# A nanobody against a RelE/ParE family toxin

A tyrosine sits on a strand of the target, a type II toxin-antitoxin system RelE/ParE family toxin from Bacteroidota. It offers a binder both an aromatic ring and backbone hydrogen bonds, beside a surface formed by helices. Every structure and binding outcome here is computed, with nothing measured by experiment.

Target: MEQKPKFQVVYMQEAIEFLQSLNEKVRDKIAYNIGKSMLVLDKELFKKLDNTDIWEFRTIYNGMAYRLLAFWDTDTDTLVVATHGFTKKSQKTPPKEIAKAQEIRKKYFNSKNK

Starting nanobody: QWQLVESGGGLVQAGGSLRLSCTASGFTIGPFAMAWYRQTAGNEREWVAFIGSGGQTSYAKSVKGRFTISRDNAKNTVYLQMNSLKPEDTAVYYCATVNGDNPDYFEILKWGQGTPVTVSS

The predicted pose of the binder on its target:
Amino acid sequence: MEQKPKFQVVYMQEAIEFLQSLNEKVRDKIAYNIGKSMLVLDKELFKKLDNTDIWEFRTIYNGMAYRLLAFWDTDTDTLVVATHGFTKKSQKTPPKEIAKAQEIRKKYFNSKNK
Amino acid sequence: QWQLVESGGGLVQAGGSLRLSCTASGFTIGPFAMAWYRQTAGNEREWVAFIGSGGQTSYAKSVKGRFTISRDNAKNTVYLQMNSLKPEDTAVYYCATVNGDNPDYFEILKWGQGTPVTVSS
């Protein structure tokens, strides 16, 4: 029985750099949770940030909160683009990280349209 | 550490079939797109087939209709079913973890070790 993912994910360079900067166990937990969020709707794993077009992949490992910000590609309803990641120090996503994701989103659509 | 190991290659007569497998260890393939490439001596690796993290597939023109890529995320494995093989399919086949949705612009995140396929006339 094959579960059908609800979306696919592609990664901007900063998202890849973030994942590669982490130790293997953290990276593997993040990858596992991203994969699970593609199969099961779970706001603890993947949720939209209020009043934005930015979404957040969420992982907790050894008491640390890891986040990958993302957005949906408006040209398809099944493609999610991960912009970058960070370790979250508080319960609220910092506005600077949201603004960064919004800037990456703008550059993504500009480069796609050429 | 991320590793991809291919298997299932070998010697087959033209018109025959082979099924290649690529199993990942040290990471889960679920959130990543996967692809098969092949390489003949003296040439760069050539894209063969793609399967997105969402399950969507695409194929190089030379193999479309003959090859089928699939994935089994529970087994952490990607497959390439190769039917109606021709001598020009002779190559070392590599699986890869890739980033992107267009083969012209894939970033390779990890290469497999390769499995040789020889198709005799």

Numbering is sequential along each chain, with no antibody scheme. The tyrosine is target Y11, initially contacted by binder P31, F32 and N99. Each variant is made from the reference, the best design so far, and compared with it. All substitutions are in the binder.

## The strand and its neighboring helices

What happens with P31->L in CDR1 and D101->A in CDR3 together?

Computed binding goes up, and this variant becomes the reference. Leucine keeps proline's backbone hydrogen bond to target Y11 and its contact with A31, while trading I34 and G35 for Y11 and L19. Alanine rests against target Q8 and L79, which aspartate only grazed. The pose also shifts, giving binder W2 and T28 new partners, and neither substitution can be credited alone.

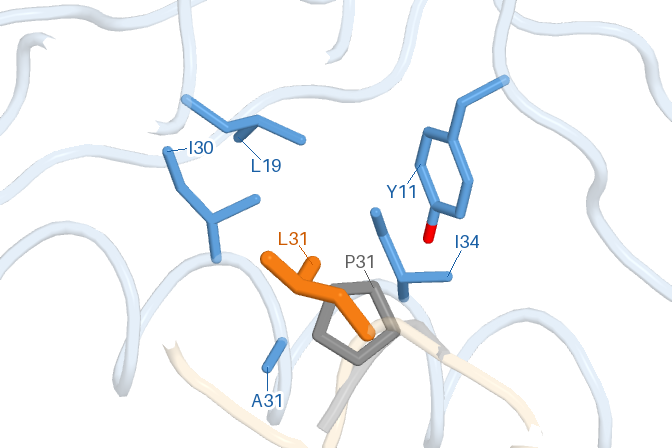
P31->L near target Y11, L19 and A31, with the old binder laid onto the new pose, the old side chain gray, the new orange and target residues blue. Here and below, any dashes link polar atoms that lie close in one sampled model; the text follows the consensus of the predictions, so the two can differ.

How does L109->W in CDR3 fare?

It is inferior by the score, so leucine stays. Leucine lies against target I16, and tryptophan reaches both I16 and Q13. Elsewhere, binder F32 gains contact with target I16, but binder N102 loses a hydrogen bond to target D77. Fitting the large ring may disturb the loop.

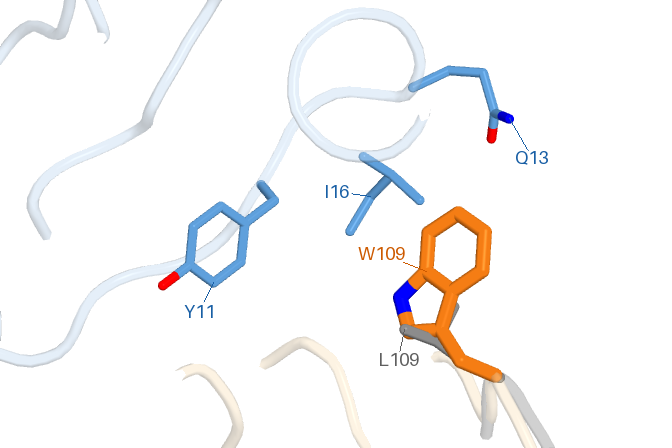
L109->W beside target Y11, Q13 and I16.

What does G54->I do in CDR2?

It brings a predicted gain and is carried forward. Glycine hardly reaches the target, whereas isoleucine meets target P5, G35, M38 and L39. Covering this nonpolar patch plausibly outweighs the lost packing between binder T28 and target D28.

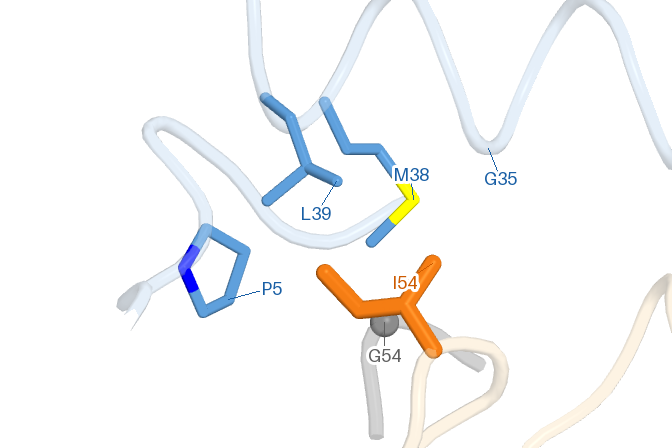
G54->I with target P5, G35, M38 and L39.

Does A101->H in CDR3 make a difference?

Computed binding is about level, and the reference keeps alanine. Either side chain touches target Q8, suggesting that the ring fits but adds little.

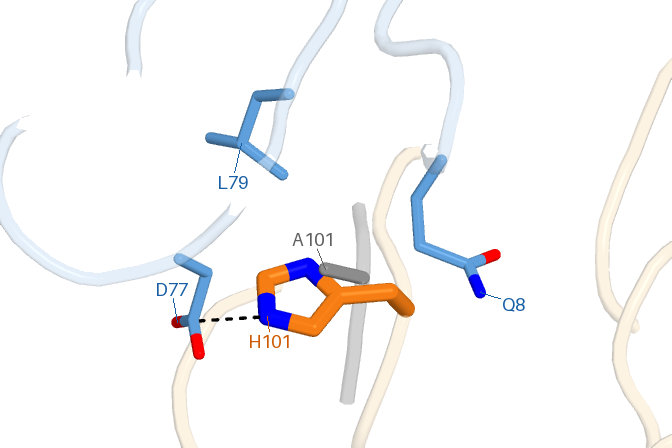
A101->H near target Q8, D77 and L79.

What follows from L109->M?

Computed binding goes down, and the variant is set aside. Methionine still touches target I16, and binder Y105 gains contact with target L79, so the contacts do not explain the loss. Branched leucine may fit better than a flexible chain.

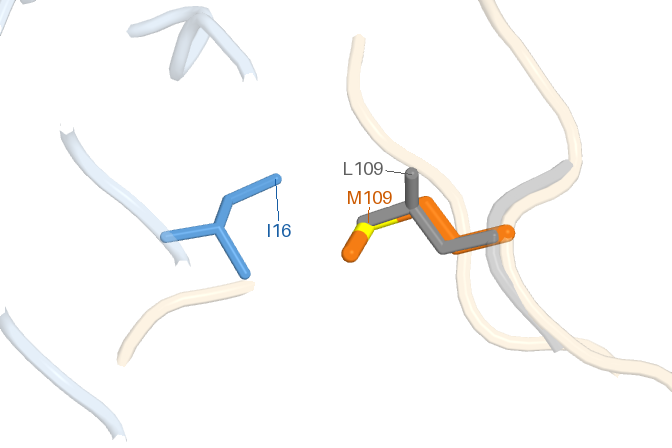
L109->M beside target I16.

And L109->E?

The predicted loss is large, and leucine remains. The model no longer places the nanobody reliably. Leucine had covered target I16, a hydrocarbon side chain that would probably offer a carboxylate nothing in return for shedding water.

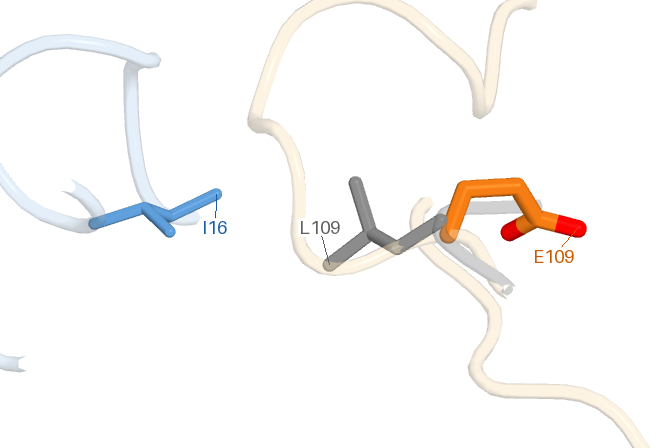
L109->E near target I16, with the variant laid onto the earlier pose.

How does S53->M in CDR2 compare?

This variant is superior by the score and becomes the reference. Serine only brushes target M38, while methionine settles against V9, I34 and M38, a hydrophobic group that likely suits its long nonpolar chain. Binder W2 and the T57 backbone also gain hydrogen bonds to target Q20 and E2 respectively, although binder L31 loses its packing against target Y11.

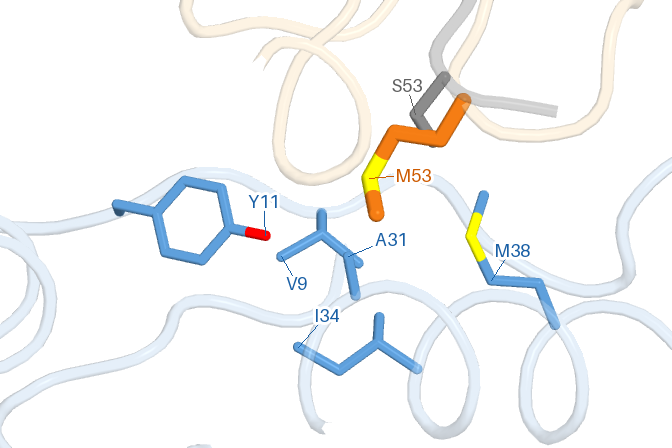
S53->M among target V9, I34 and M38.

## Around the target's tyrosine

What is the effect of N99->M in CDR3?

Computed binding goes down sharply, so asparagine is retained. Asparagine lies against target V10 and Y11 and hydrogen-bonds to the Y11 backbone. Methionine has no amide to make that bond, which may be why no dependable pose emerges.

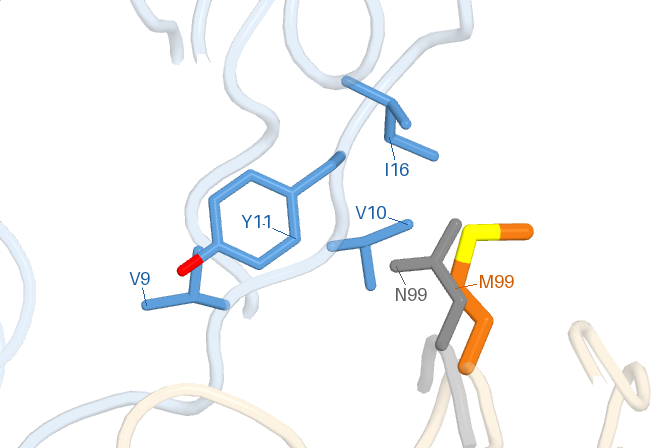
N99->M near target V10 and Y11, with the variant laid onto the earlier pose.

What about L31->F in CDR1 with K110->Y in CDR3?

The pair is inferior by the score, and neither is kept. Phenylalanine retains leucine's backbone bond and contacts with target L19, R27, I30 and A31, adding packing against Y11 and I34, but binder M53 loses target V9. Tyrosine skims target I16, where lysine had no stable partner. Crowding is possible, though the two effects cannot be separated.

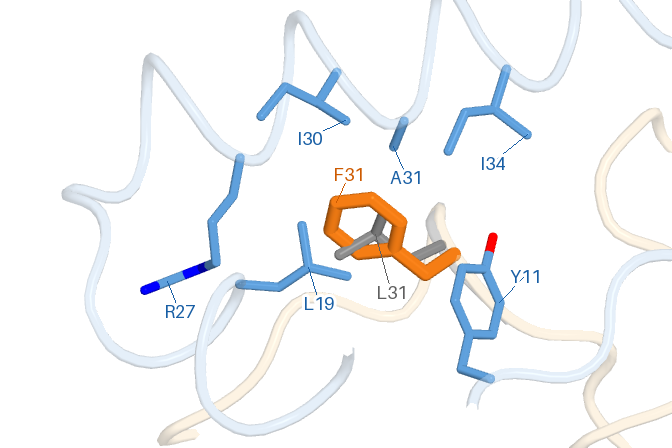
L31->F amid target Y11, L19, R27, I30, A31 and I34.

Where does G30->A in CDR1 lead?

It gives a predicted gain and joins the reference. Both residues make only marginal contact with target A31, and binder W2 loses its hydrogen bond to target Q20, leaving the gain unexplained by contacts. Alanine may steady the loop by restricting its backbone.

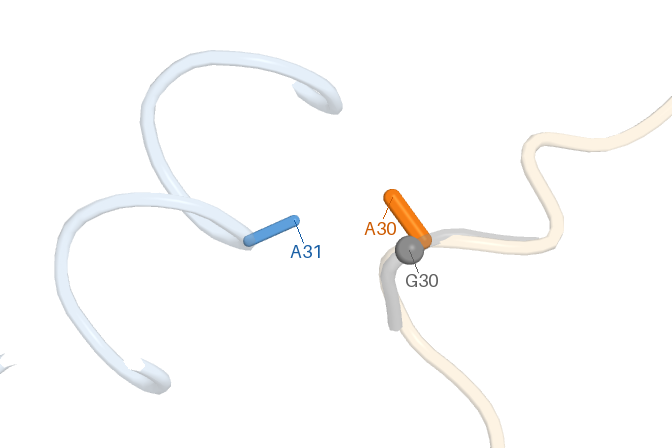
G30->A beside target A31.

How does N99->I turn out?

It is far inferior by the score and is dropped. Asparagine's hold on target V10 and Y11 gives way to an uncertain pose. Isoleucine and methionine differ in shape but both lack the amide, which points to a need for the hydrogen bond to the target's backbone.

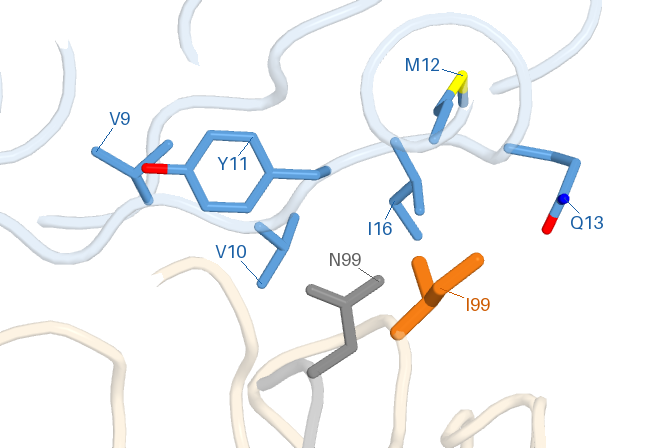
N99->I near target V10, Y11 and M12.

What does F32->D do in CDR1?

A large predicted loss follows, so phenylalanine stays. Its ring leans on target Y11, whereas the aspartate variant cannot be positioned with confidence. A short, charged group is probably a poor replacement for that aromatic contact.

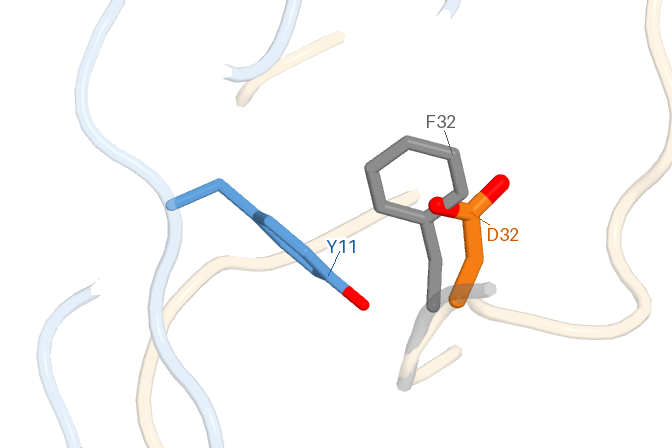
F32->D beside target Y11, with the variant laid onto the earlier pose.

## CDR3 and CDR1 across the site

What comes of G100->I in CDR3?

Computed binding goes down, and glycine is kept. Glycine lightly touches target V10, while isoleucine meets target Q8. Binder I54 gains target Q3, but binder Q56 loses its hydrogen bond to target Q8, and binder A101 loses target Q8 and D77. The added bulk seems to displace other contacts.

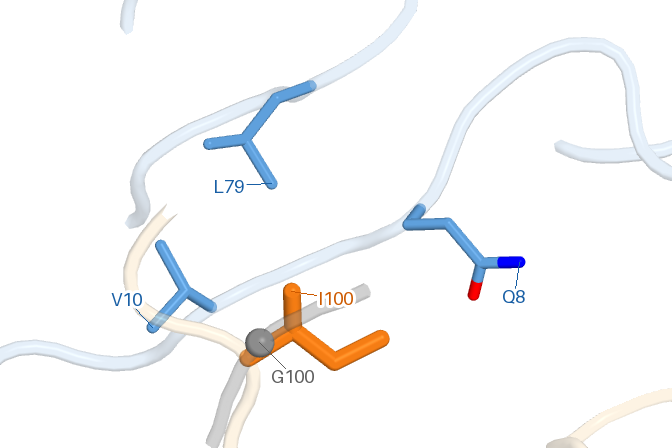
G100->I with target Q8, V10 and L79.

How does F32->W compare?

The variant is far inferior by the score and is not adopted. Tryptophan keeps phenylalanine's contact with target Y11 and adds I16, which binder W2 loses. Binder T28 gains target E24, but the hydrogen bonds from binder G26 and T28 to target Q20 and R27 disappear. Taken with aspartate, this suggests that both size and chemistry matter here.

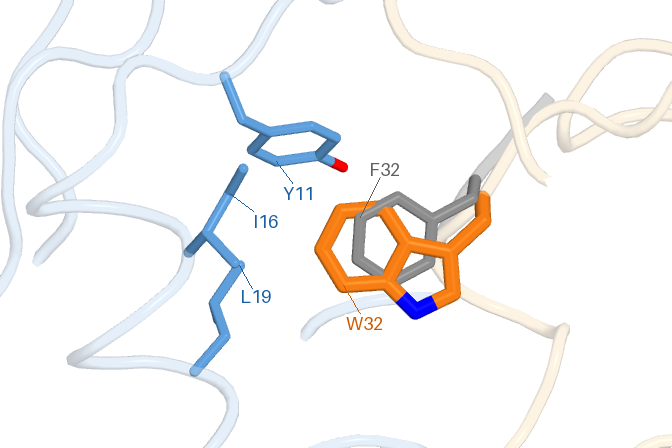
F32->W near target Y11, I16 and L19.

What happens with L31->V?

Computed binding falls steeply, so leucine remains. Valine preserves the backbone bond to target Y11 and the contact with A31, but loses L19, R27 and I30. Binder G26 also loses its bond to target Q20, and binder T28 its packing against target R27. Valine appears too short to reach across these helices.

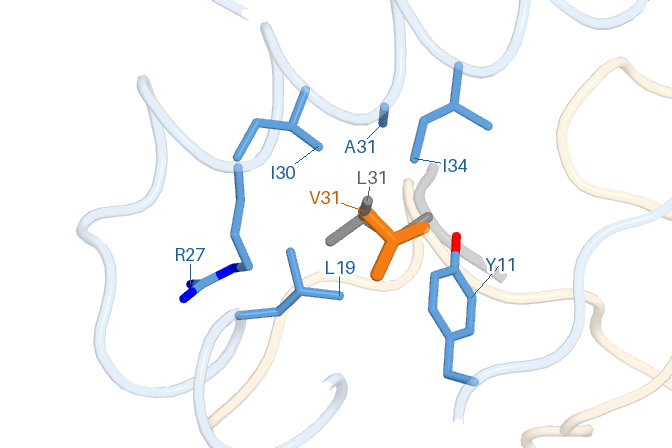
L31->V among target Y11, L19, R27, I30 and A31.

How does T28->H in CDR1 fare?

It gives a predicted loss, and threonine stays. Both residues hydrogen-bond to target R27, but histidine lies against E24 where threonine lay against R27 itself. That packing on the arginine may be worth more than its replacement.

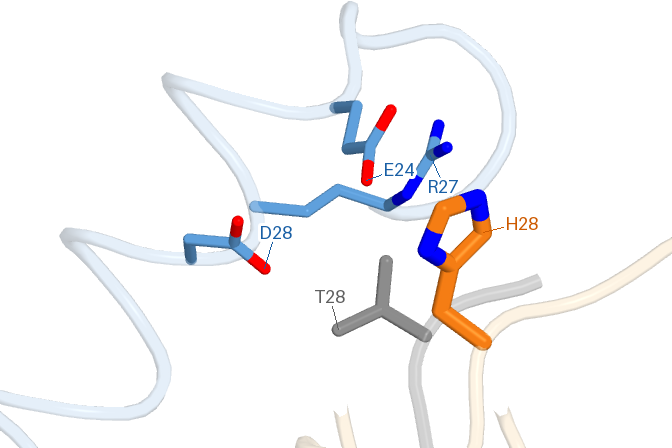
T28->H near target E24, R27 and D28.

What results from combining N99->M and A101->R in CDR3?

The predicted loss is large, and the reference stands. No reliable pose replaces the one in which asparagine met target V10 and Y11 and alanine met target Q8 and D77. N99->M alone already gave a large predicted loss, so arginine evidently fails to rescue it, but its own effect is unknown.

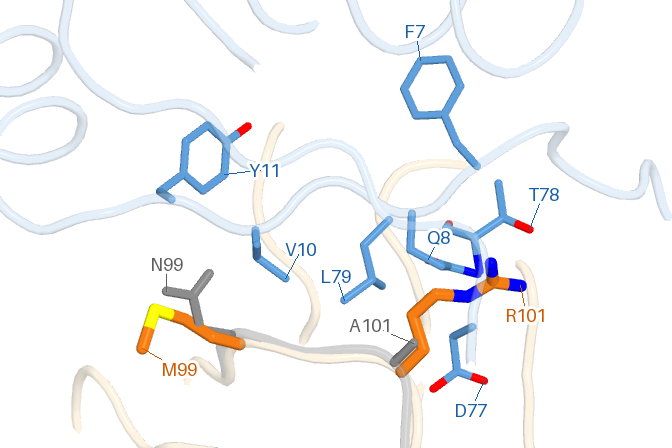
N99->M and A101->R near target Q8, V10, Y11 and D77, with the variant laid onto the earlier pose.

## The whole interface

The best design carries G30->A, P31->L, S53->M, G54->I and D101->A, and is far superior to the start by the score.

Final nanobody: QWQLVESGGGLVQAGGSLRLSCTASGFTIALFAMAWYRQTAGNEREWVAFIGMIGQTSYAKSVKGRFTISRDNAKNTVYLQMNSLKPEDTAVYYCATVNGANPDYFEILKWGQGTPVTVSS

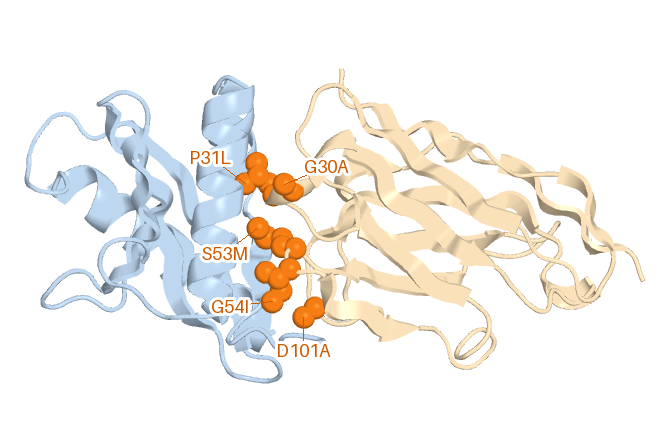
The final complex, with the target pale blue, the binder pale orange and side chains that differ from the start as orange spheres.

The predictions favor a binder that meets target Y11 with hydrogen bonds from N99 and the backbone of position 31, plus a phenyl ring at 32. Around this center, they favor fitted nonpolar side chains: binder L31 against the helices, M53 and I54 around target M38, and L109 on target I16. Smaller residues suit the supporting binder positions, with threonine at 28, alanine at 30 and glycine at 100, while 101 accepts alanine or histidine.

They disfavor replacing the amide at binder position 99 with a hydrophobic group, putting negative charge at 32 or 109, shortening leucine to valine at 31, and adding bulk at 28, 32, 100 or 109.